# Nanobody substitutions against a barnase inhibitor

The target is a barnase inhibitor from Betaproteobacteria, possibly a single domain of the full protein. The site considered here spans helices and loops and mixes charged, small and aromatic side chains.

Target sequence: MKTVTLDGAAVKDEPSFHAECQRVFGFPTFYGGNMSAWVDCMGYLDEPDAGMSAVSVQLGEILVLEVKSADAFKSAAPSLWLAFLECVAFVNWRRVEAGARPILAVSAYA

Starting binder, a 114-residue nanobody (VHH): QVQLVESGGGLVQAGGSLRLSCAASGSISSAFGVGWYRQAPGKQRELVAAIFRLSGIKYADSVKGRFTLSRDNAKNTVYLQMNSLKPEDTAVYYCNVHEARSYWGQGTQVTVSS

Folding the sequences together gives this model.
Amino acid sequence: MKTVTLDGAAVKDEPSFHAECQRVFGFPTFYGGNMSAWVDCMGYLDEPDAGMSAVSVQLGEILVLEVKSADAFKSAAPSLWLAFLECVAFVNWRRVEAGARPILAVSAYA
Amino acid sequence: QVQLVESGGGLVQAGGSLRLSCAASGSISSAFGVGWYRQAPGKQRELVAAIFRLSGIKYADSVKGRFTLSRDNAKNTVYLQMNSLKPEDTAVYYCNVHEARSYWGQGTQVTVSS
Repeated sequence: MKTVTLDGAAVKDEPSFHAECQRVFGFPTFYGGNMSAWVDCMGYLDEPDAGMSAVSVQLGEILVLEVKSADAFKSAAPSLWLAFLECVAFVNWRRVEAGARPILAVSAYA
Repeated sequence: QVQLVESGGGLVQAGGSLRLSCAASGSISSAFGVGWYRQAPGKQRELVAAIFRLSGIKYADSVKGRFTLSRDNAKNTVYLQMNSLKPEDTAVYYCNVHEARSYWGQGTQVTVSS
């Protein structure tokens, strides 16, 4: 099990969310800064050779995405918080539909 | 299981063109990512161009305007048209198809002489 932490207090809107994620994960310079790009990058967490994230997990391992100050995130950008959770679920769903295991878990706290 | 066979590599003079092809043994129309990576001696593998299912086509900054990625879903084939080639484009080029996992070709050598 591998854990990375997002600073929920740093998230005010979509640009700041994507900046925080790019900082934490090391997304490539062509990263589009939208949830579609986020979903595409997360699909490669167990494929470090694809260069979509500097953070990687081993085959079959789950990345725990900790969100500290989650109340700050929810208060500042409630629609984005929901979209974030839906995209986490979508990344896992497409893997399960293709016969693989889920790869993301969210641990959120204030 | 998806098998990938690259072709079209070779030796070319600077300013020249090459077209890489990657034939897949199965459908690529629903893949999450389809594209080309390259690795020069002593360097890490880097993305050259890919079609991501949600984000569309992306190119490395170093190849924008010179390389064009396309695909033919009926033939399960992806193409990389490489124009205005430079010596720094010299590398082994790998086809990649990503679904729940990545499938990689064996690679095809591209060498650009000055």

Residues are numbered sequentially along each chain, not by an antibody scheme, and belong to the binder unless marked as the target's. Each trial is compared with the baseline, the best design up to that point. All structures and binding effects come from computation, not experiment.

## Trial 1: S55->A

S55->A is predicted to make binding weaker. The substitution removes a hydroxyl from CDR2, but neither design can be placed reliably on the target, so no particular contact explains the loss. The starting design stays the baseline.

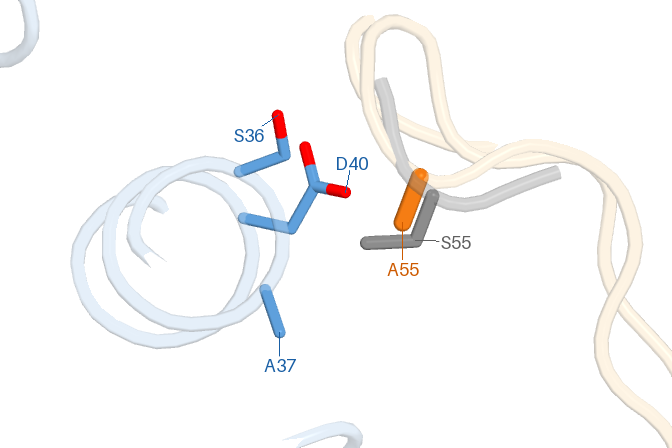
S55->A near target S36, A37 and D40, with the old side chain gray, the new one orange and target residues blue. Throughout, dashed lines are the polar contacts of just the one model drawn; the text goes by what most predictions agree on, which may be fewer bonds.

## Trial 2: S55->D and S102->G

The S55->D and S102->G substitutions together reduce computed affinity. One adds a negative charge to CDR2, and the other removes a side chain from CDR3. The binding geometry is still uncertain and their effects cannot be separated. Neither is kept.

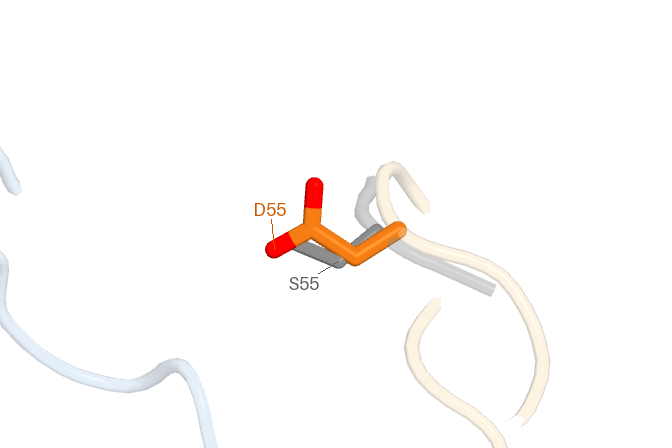
S55->D, with the old binder laid onto the new pose and no target residue close enough to draw.

## Trial 3: F32->N and S102->G

With F32->N and S102->G in place, the target is expected to be engaged less well than by the baseline. A CDR1 aromatic ring becomes a small amide, while glycine allows the CDR3 backbone more freedom. There is no dependable model of the complex to explain the result, and the pair is dropped.

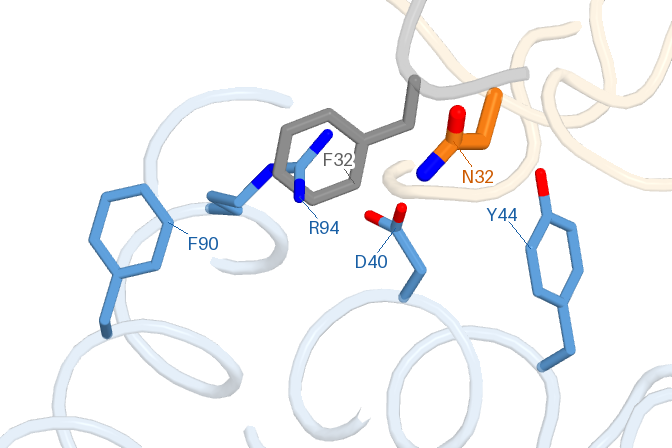
F32->N with target D40, Y44, F90 and R94.

## Trial 4: F32->N

Following F32->N alone, the complex shows improved predicted binding. The binder now takes a credible position, with N32 hydrogen-bonded to target R94. An amide oxygen can accept a hydrogen bond from arginine, which plausibly suits this spot better than a phenyl ring.

This variant differs from trial 3 only in keeping S102, which implicates S102->G in that loss. F32->N enters the baseline.

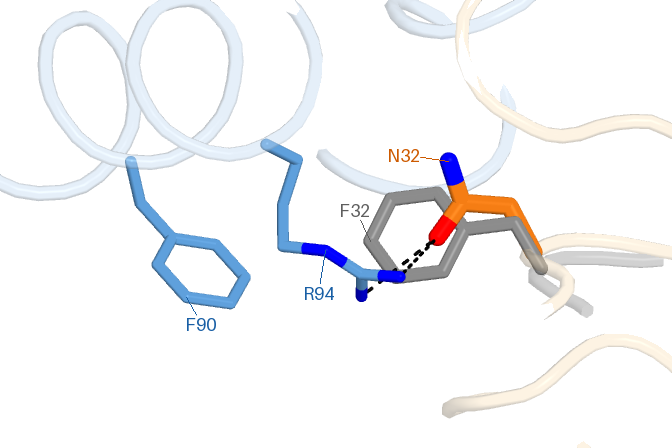
F32->N beside target F90 and R94.

## Trial 5: E99->N

The E99->N variant is predicted to bind more avidly than the baseline. It removes a negative charge from CDR3, but neither residue keeps a consistent contact with the target, so the contacts leave the gain unexplained. The baseline now carries N32 and N99.

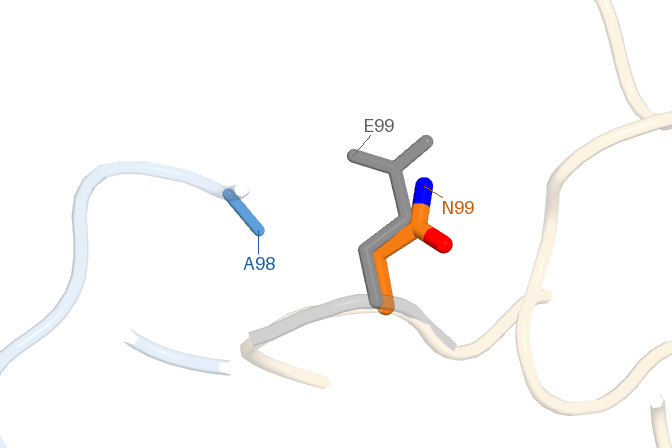
E99->N with target A98.

## Trial 6: R53->E

R53->E is expected to leave the binder about as able to bind as before. In CDR2, R53 only grazes target D40, whereas E53 forms a salt bridge with target R94. However, N32 loses its hydrogen bond to that arginine, and the S102 backbone loses its bond to target E47. The gain and losses may cancel, and the baseline keeps R53.

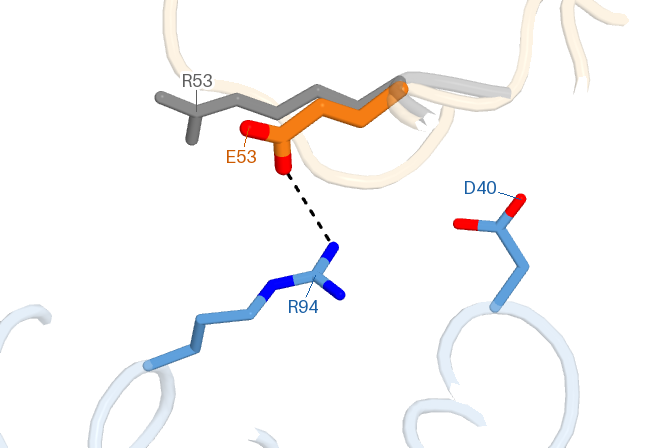
R53->E with target D40 and R94.

## Trial 7: N32->L

N32->L makes modelled binding weaker. Leucine still rests against target R94 but cannot hydrogen-bond to it through its side chain. R53 now lies near that same positive charge, and the S102 backbone bond to target E47 disappears. Packing alone seems a poor replacement for a polar partner, so N32 stays.

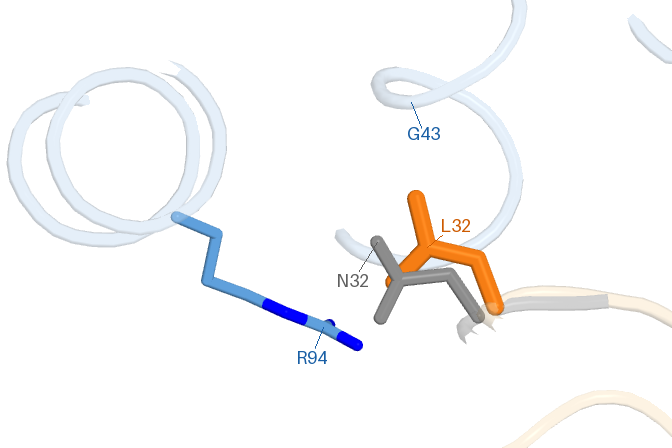
N32->L near target G43 and R94.

## Trial 8: S55->A

The S55->A substitution, now on the N32/N99 baseline, greatly reduces predicted affinity. Serine hydrogen-bonds to target D40 through both backbone and hydroxyl, and alanine keeps only the backbone bond. L54 also loses its packing against target D40, and R53 approaches target R94. The hydroxyl probably helps seat this whole stretch of CDR2. S55 is retained.

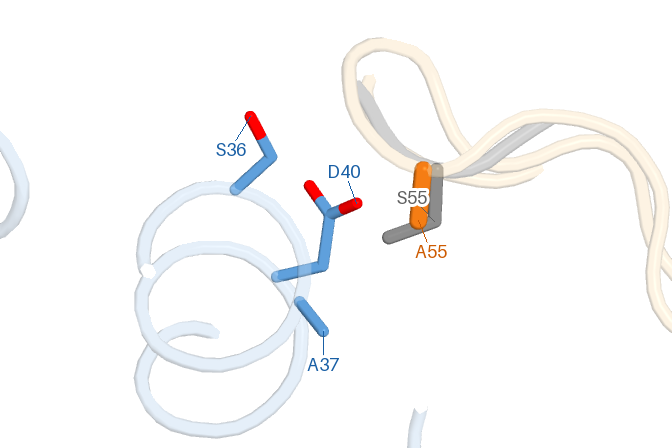
S55->A beside target S36, A37 and D40.

## Trial 9: L54->D

With L54->D in place, the modelled binder engages the target less well than the baseline does. In CDR2, L54 lies against target S36, V39 and D40. Aspartate keeps the packing only at target S36. It gains a backbone hydrogen bond to target D40 and a salt bridge with target R94, but brings its negative charge close to that of target D40.

R53 also crowds target R94, while N32 loses its contacts there and the S102 backbone bond to target E47 breaks. These costs appear to outweigh the new bonds, and L54 stays.

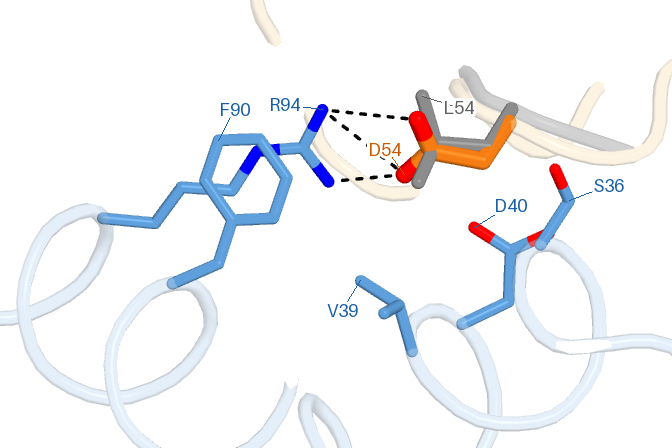
L54->D among target S36, V39, D40, F90 and R94.

## Trial 10: L54->K

Following L54->K, the complex shows severely impaired predicted binding. Leucine's fit against target S36, V39 and D40 gives way to a binder that cannot be placed with confidence. Lysine might seem a match for target D40, but target R94 is also nearby. Since both charges fare poorly here, the position probably favors nonpolar packing. The baseline is unchanged.

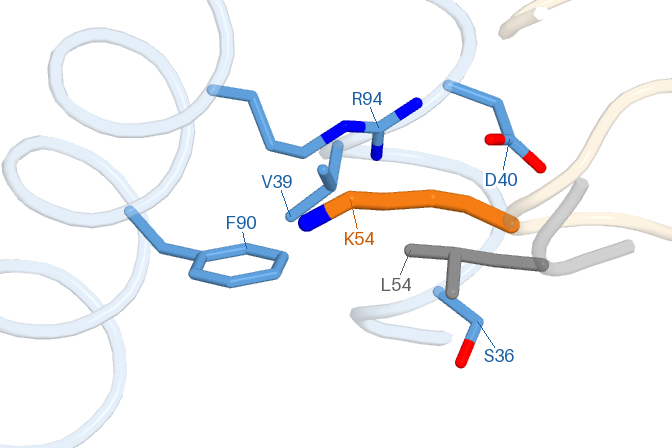
L54->K laid onto the earlier design's pose, with target S36, V39, D40, F90 and R94.

## Trial 11: F52->D and L54->K

The variant with F52->D and L54->K is expected to bind far less avidly than the baseline. The F52 ring in CDR2 nestles against target F30, D40, Y44 and M52, while the variant has no well-defined placement. Aspartate looks ill suited to a largely hydrophobic patch that already holds an acid. However, L54->K alone causes a large loss, so the cost of F52->D is unknown. Both are discarded.

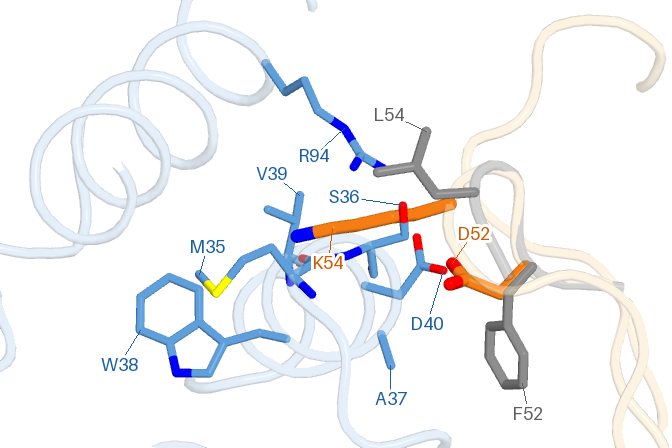
L54->K and F52->D laid onto the earlier design's pose, with target residues including S36, V39, D40 and R94.

## Trial 12: N32->F

N32->F is predicted to leave the binder less able to bind the target. The restored phenylalanine leans on target R94 without asparagine's hydrogen bond. Binder A100 gains packing against target A98, but the S102 backbone bond to target E47 is lost. As in trials 4 and 7, a polar side chain appears preferable here, and N32 remains.

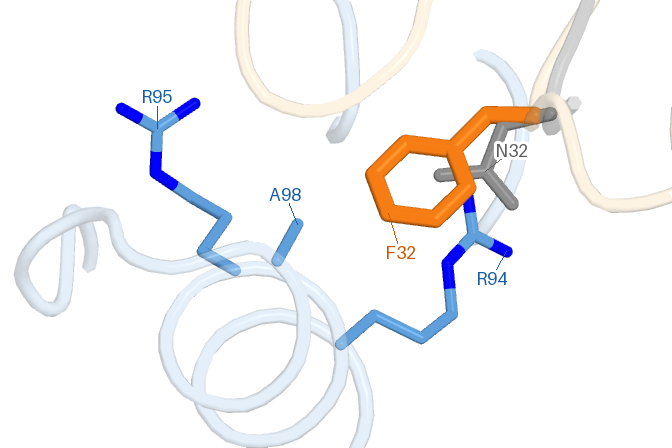
N32->F with target R94, R95 and A98.

## Trial 13: N32->L and L54->M

N32->L with L54->M makes computed binding weaker. Methionine preserves the packing against target S36, V39 and D40 and adds a backbone hydrogen bond to the last of these. L32 loses the hydrogen bond to target R94 and only skims the surface. Again R53 closes on target R94 and the S102 backbone bond to target E47 goes.

This resembles N32->L alone, so methionine's own effect is unresolved. Neither substitution is kept.

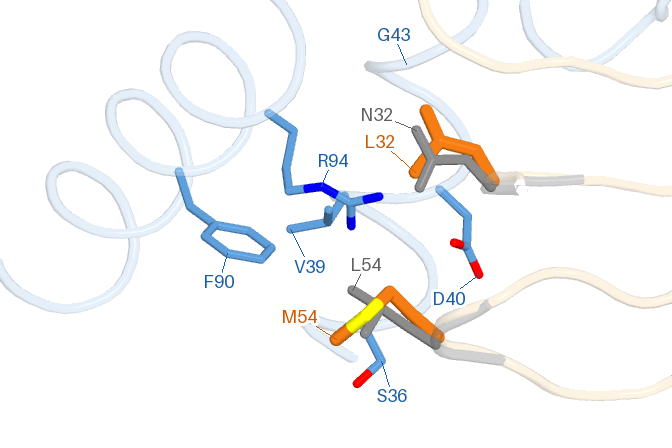
L54->M and N32->L with target S36, V39, D40, G43, F90 and R94.

## Trial 14: S55->R and S102->E

The S55->R and S102->E substitutions sharply reduce predicted affinity. In the baseline, S55 bonds to target D40 and the S102 backbone to target E47, but the variant finds no reliable position. Arginine may be too bulky for the serine's place, and glutamate may be repelled by target E47. The trial isolates neither effect, and both serines stay.

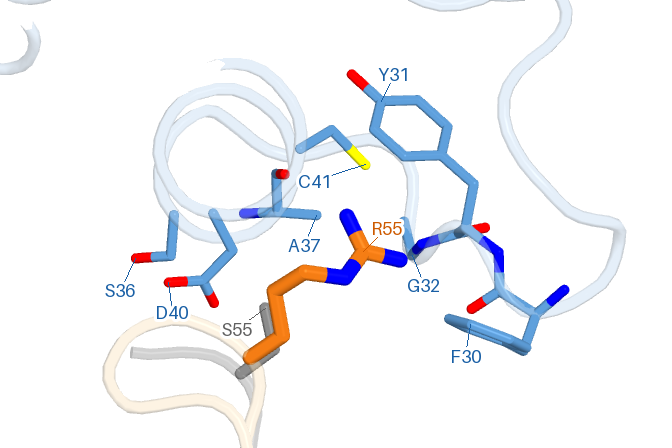
S55->R laid onto the earlier design's pose, with target residues including F30, S36, A37 and D40.

## Trial 15: L54->I and A100->V

With L54->I and A100->V in the binder, predicted engagement is far poorer than the baseline's. Isoleucine touches target S36 and F90, giving up target V39 and D40. In CDR3, valine packs against target R95, A98 and A100 but lacks alanine's backbone hydrogen bond to target R95. Framework Y37 loses its bond to the backbone of target A50, and R53 nears target R94.

Both new side chains branch close to the backbone and may shift the binder, though neither can be blamed alone. The pair is dropped.

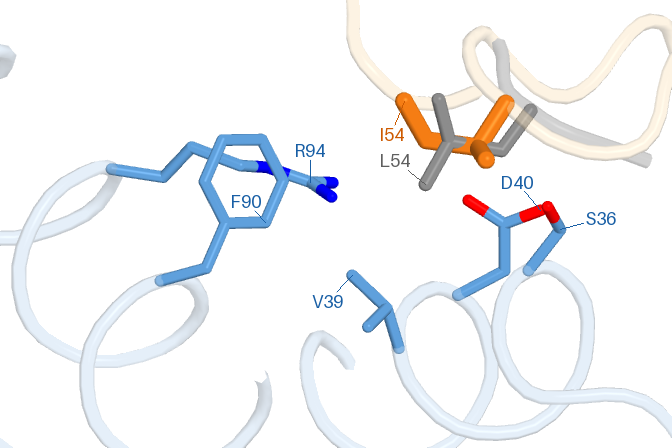
L54->I among target S36, V39, D40, F90 and R94.

## Trial 16: G33->A and R53->E

Following G33->A and R53->E, the complex shows improved computed binding. E53 again trades a glancing contact with target D40 for a salt bridge with target R94, and N32 loses its hydrogen bond. This time the S102 backbone bond to target E47 survives. New packing joins framework L47 to target M52, L54 to target R94, and S55 to target A37.

R53->E alone is about neutral on the same baseline, so G33->A makes the difference, at least alongside E53. Like glycine, A33 scarcely reaches target Y44, so it may act indirectly by stiffening CDR1. Both substitutions enter the baseline.

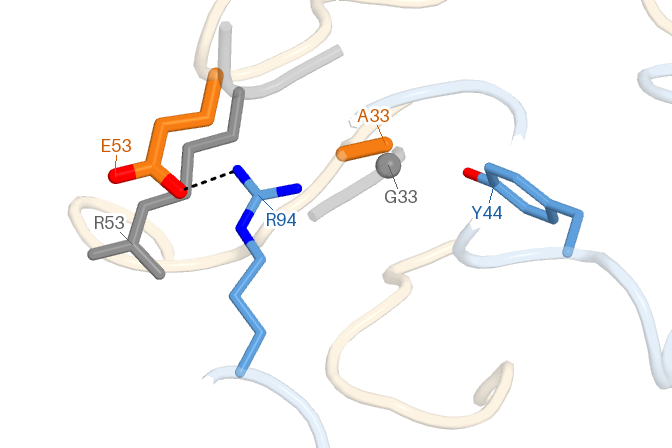
R53->E and G33->A with target Y44 and R94.

## Trial 17: K58->Q

The K58->Q variant is expected to bind about as well as the baseline. Both side chains lie against target F30, suggesting that this CDR2 contact depends more on their methylene groups than on a positive charge. The baseline keeps K58.

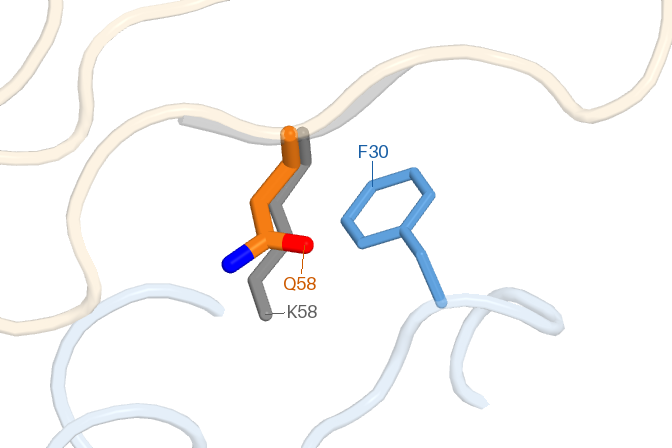
K58->Q beside target F30.

## The resulting design

The best design comes from trial 16 and carries F32->N, G33->A, R53->E and E99->N. Its predicted binding is far better than the starting design's, with moderate confidence in the modelled interface.

Final sequence: QVQLVESGGGLVQAGGSLRLSCAASGSISSANAVGWYRQAPGKQRELVAAIFELSGIKYADSVKGRFTLSRDNAKNTVYLQMNSLKPEDTAVYYCNVHNARSYWGQGTQVTVSS

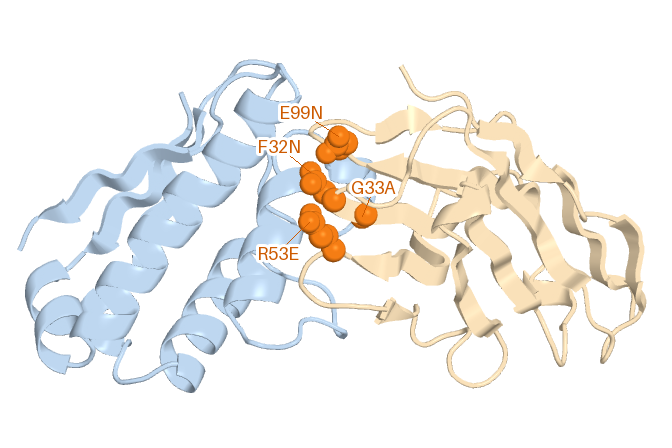
The whole final complex, with the target pale blue, the binder pale orange and side chains that differ from the start as orange spheres.

## What this target wants from a binder

The predictions favor an interface centered on CDR2. Position 55 does best with serine, whose hydroxyl and backbone both hold target D40. Position 54 favors leucine against target S36, V39, D40 and R94. Aromatic F52 covers the patch formed by target F30, Y44 and M52, although it is never varied alone.

Around target R94, the predictions favor asparagine over a hydrophobic residue at 32, and glutamate at 53 when paired with alanine at 33. In CDR3, they favor serine at 102, which joins H98 in bonding to target E47, and asparagine over glutamate at 99. Binder A100 bonds to target R95 through its backbone. Framework Y37, L47 and D61 meet target A50, M52 and T29 respectively but are untested, while position 58 accepts lysine or glutamine.

The predictions argue against a charge at 54, loss of the hydroxyl at 55, glycine at 102, and isoleucine at 54 combined with valine at 100. A new salt bridge does not by itself ensure better predicted binding, and seems to help only when the surrounding packing and most of the hydrogen bonds survive.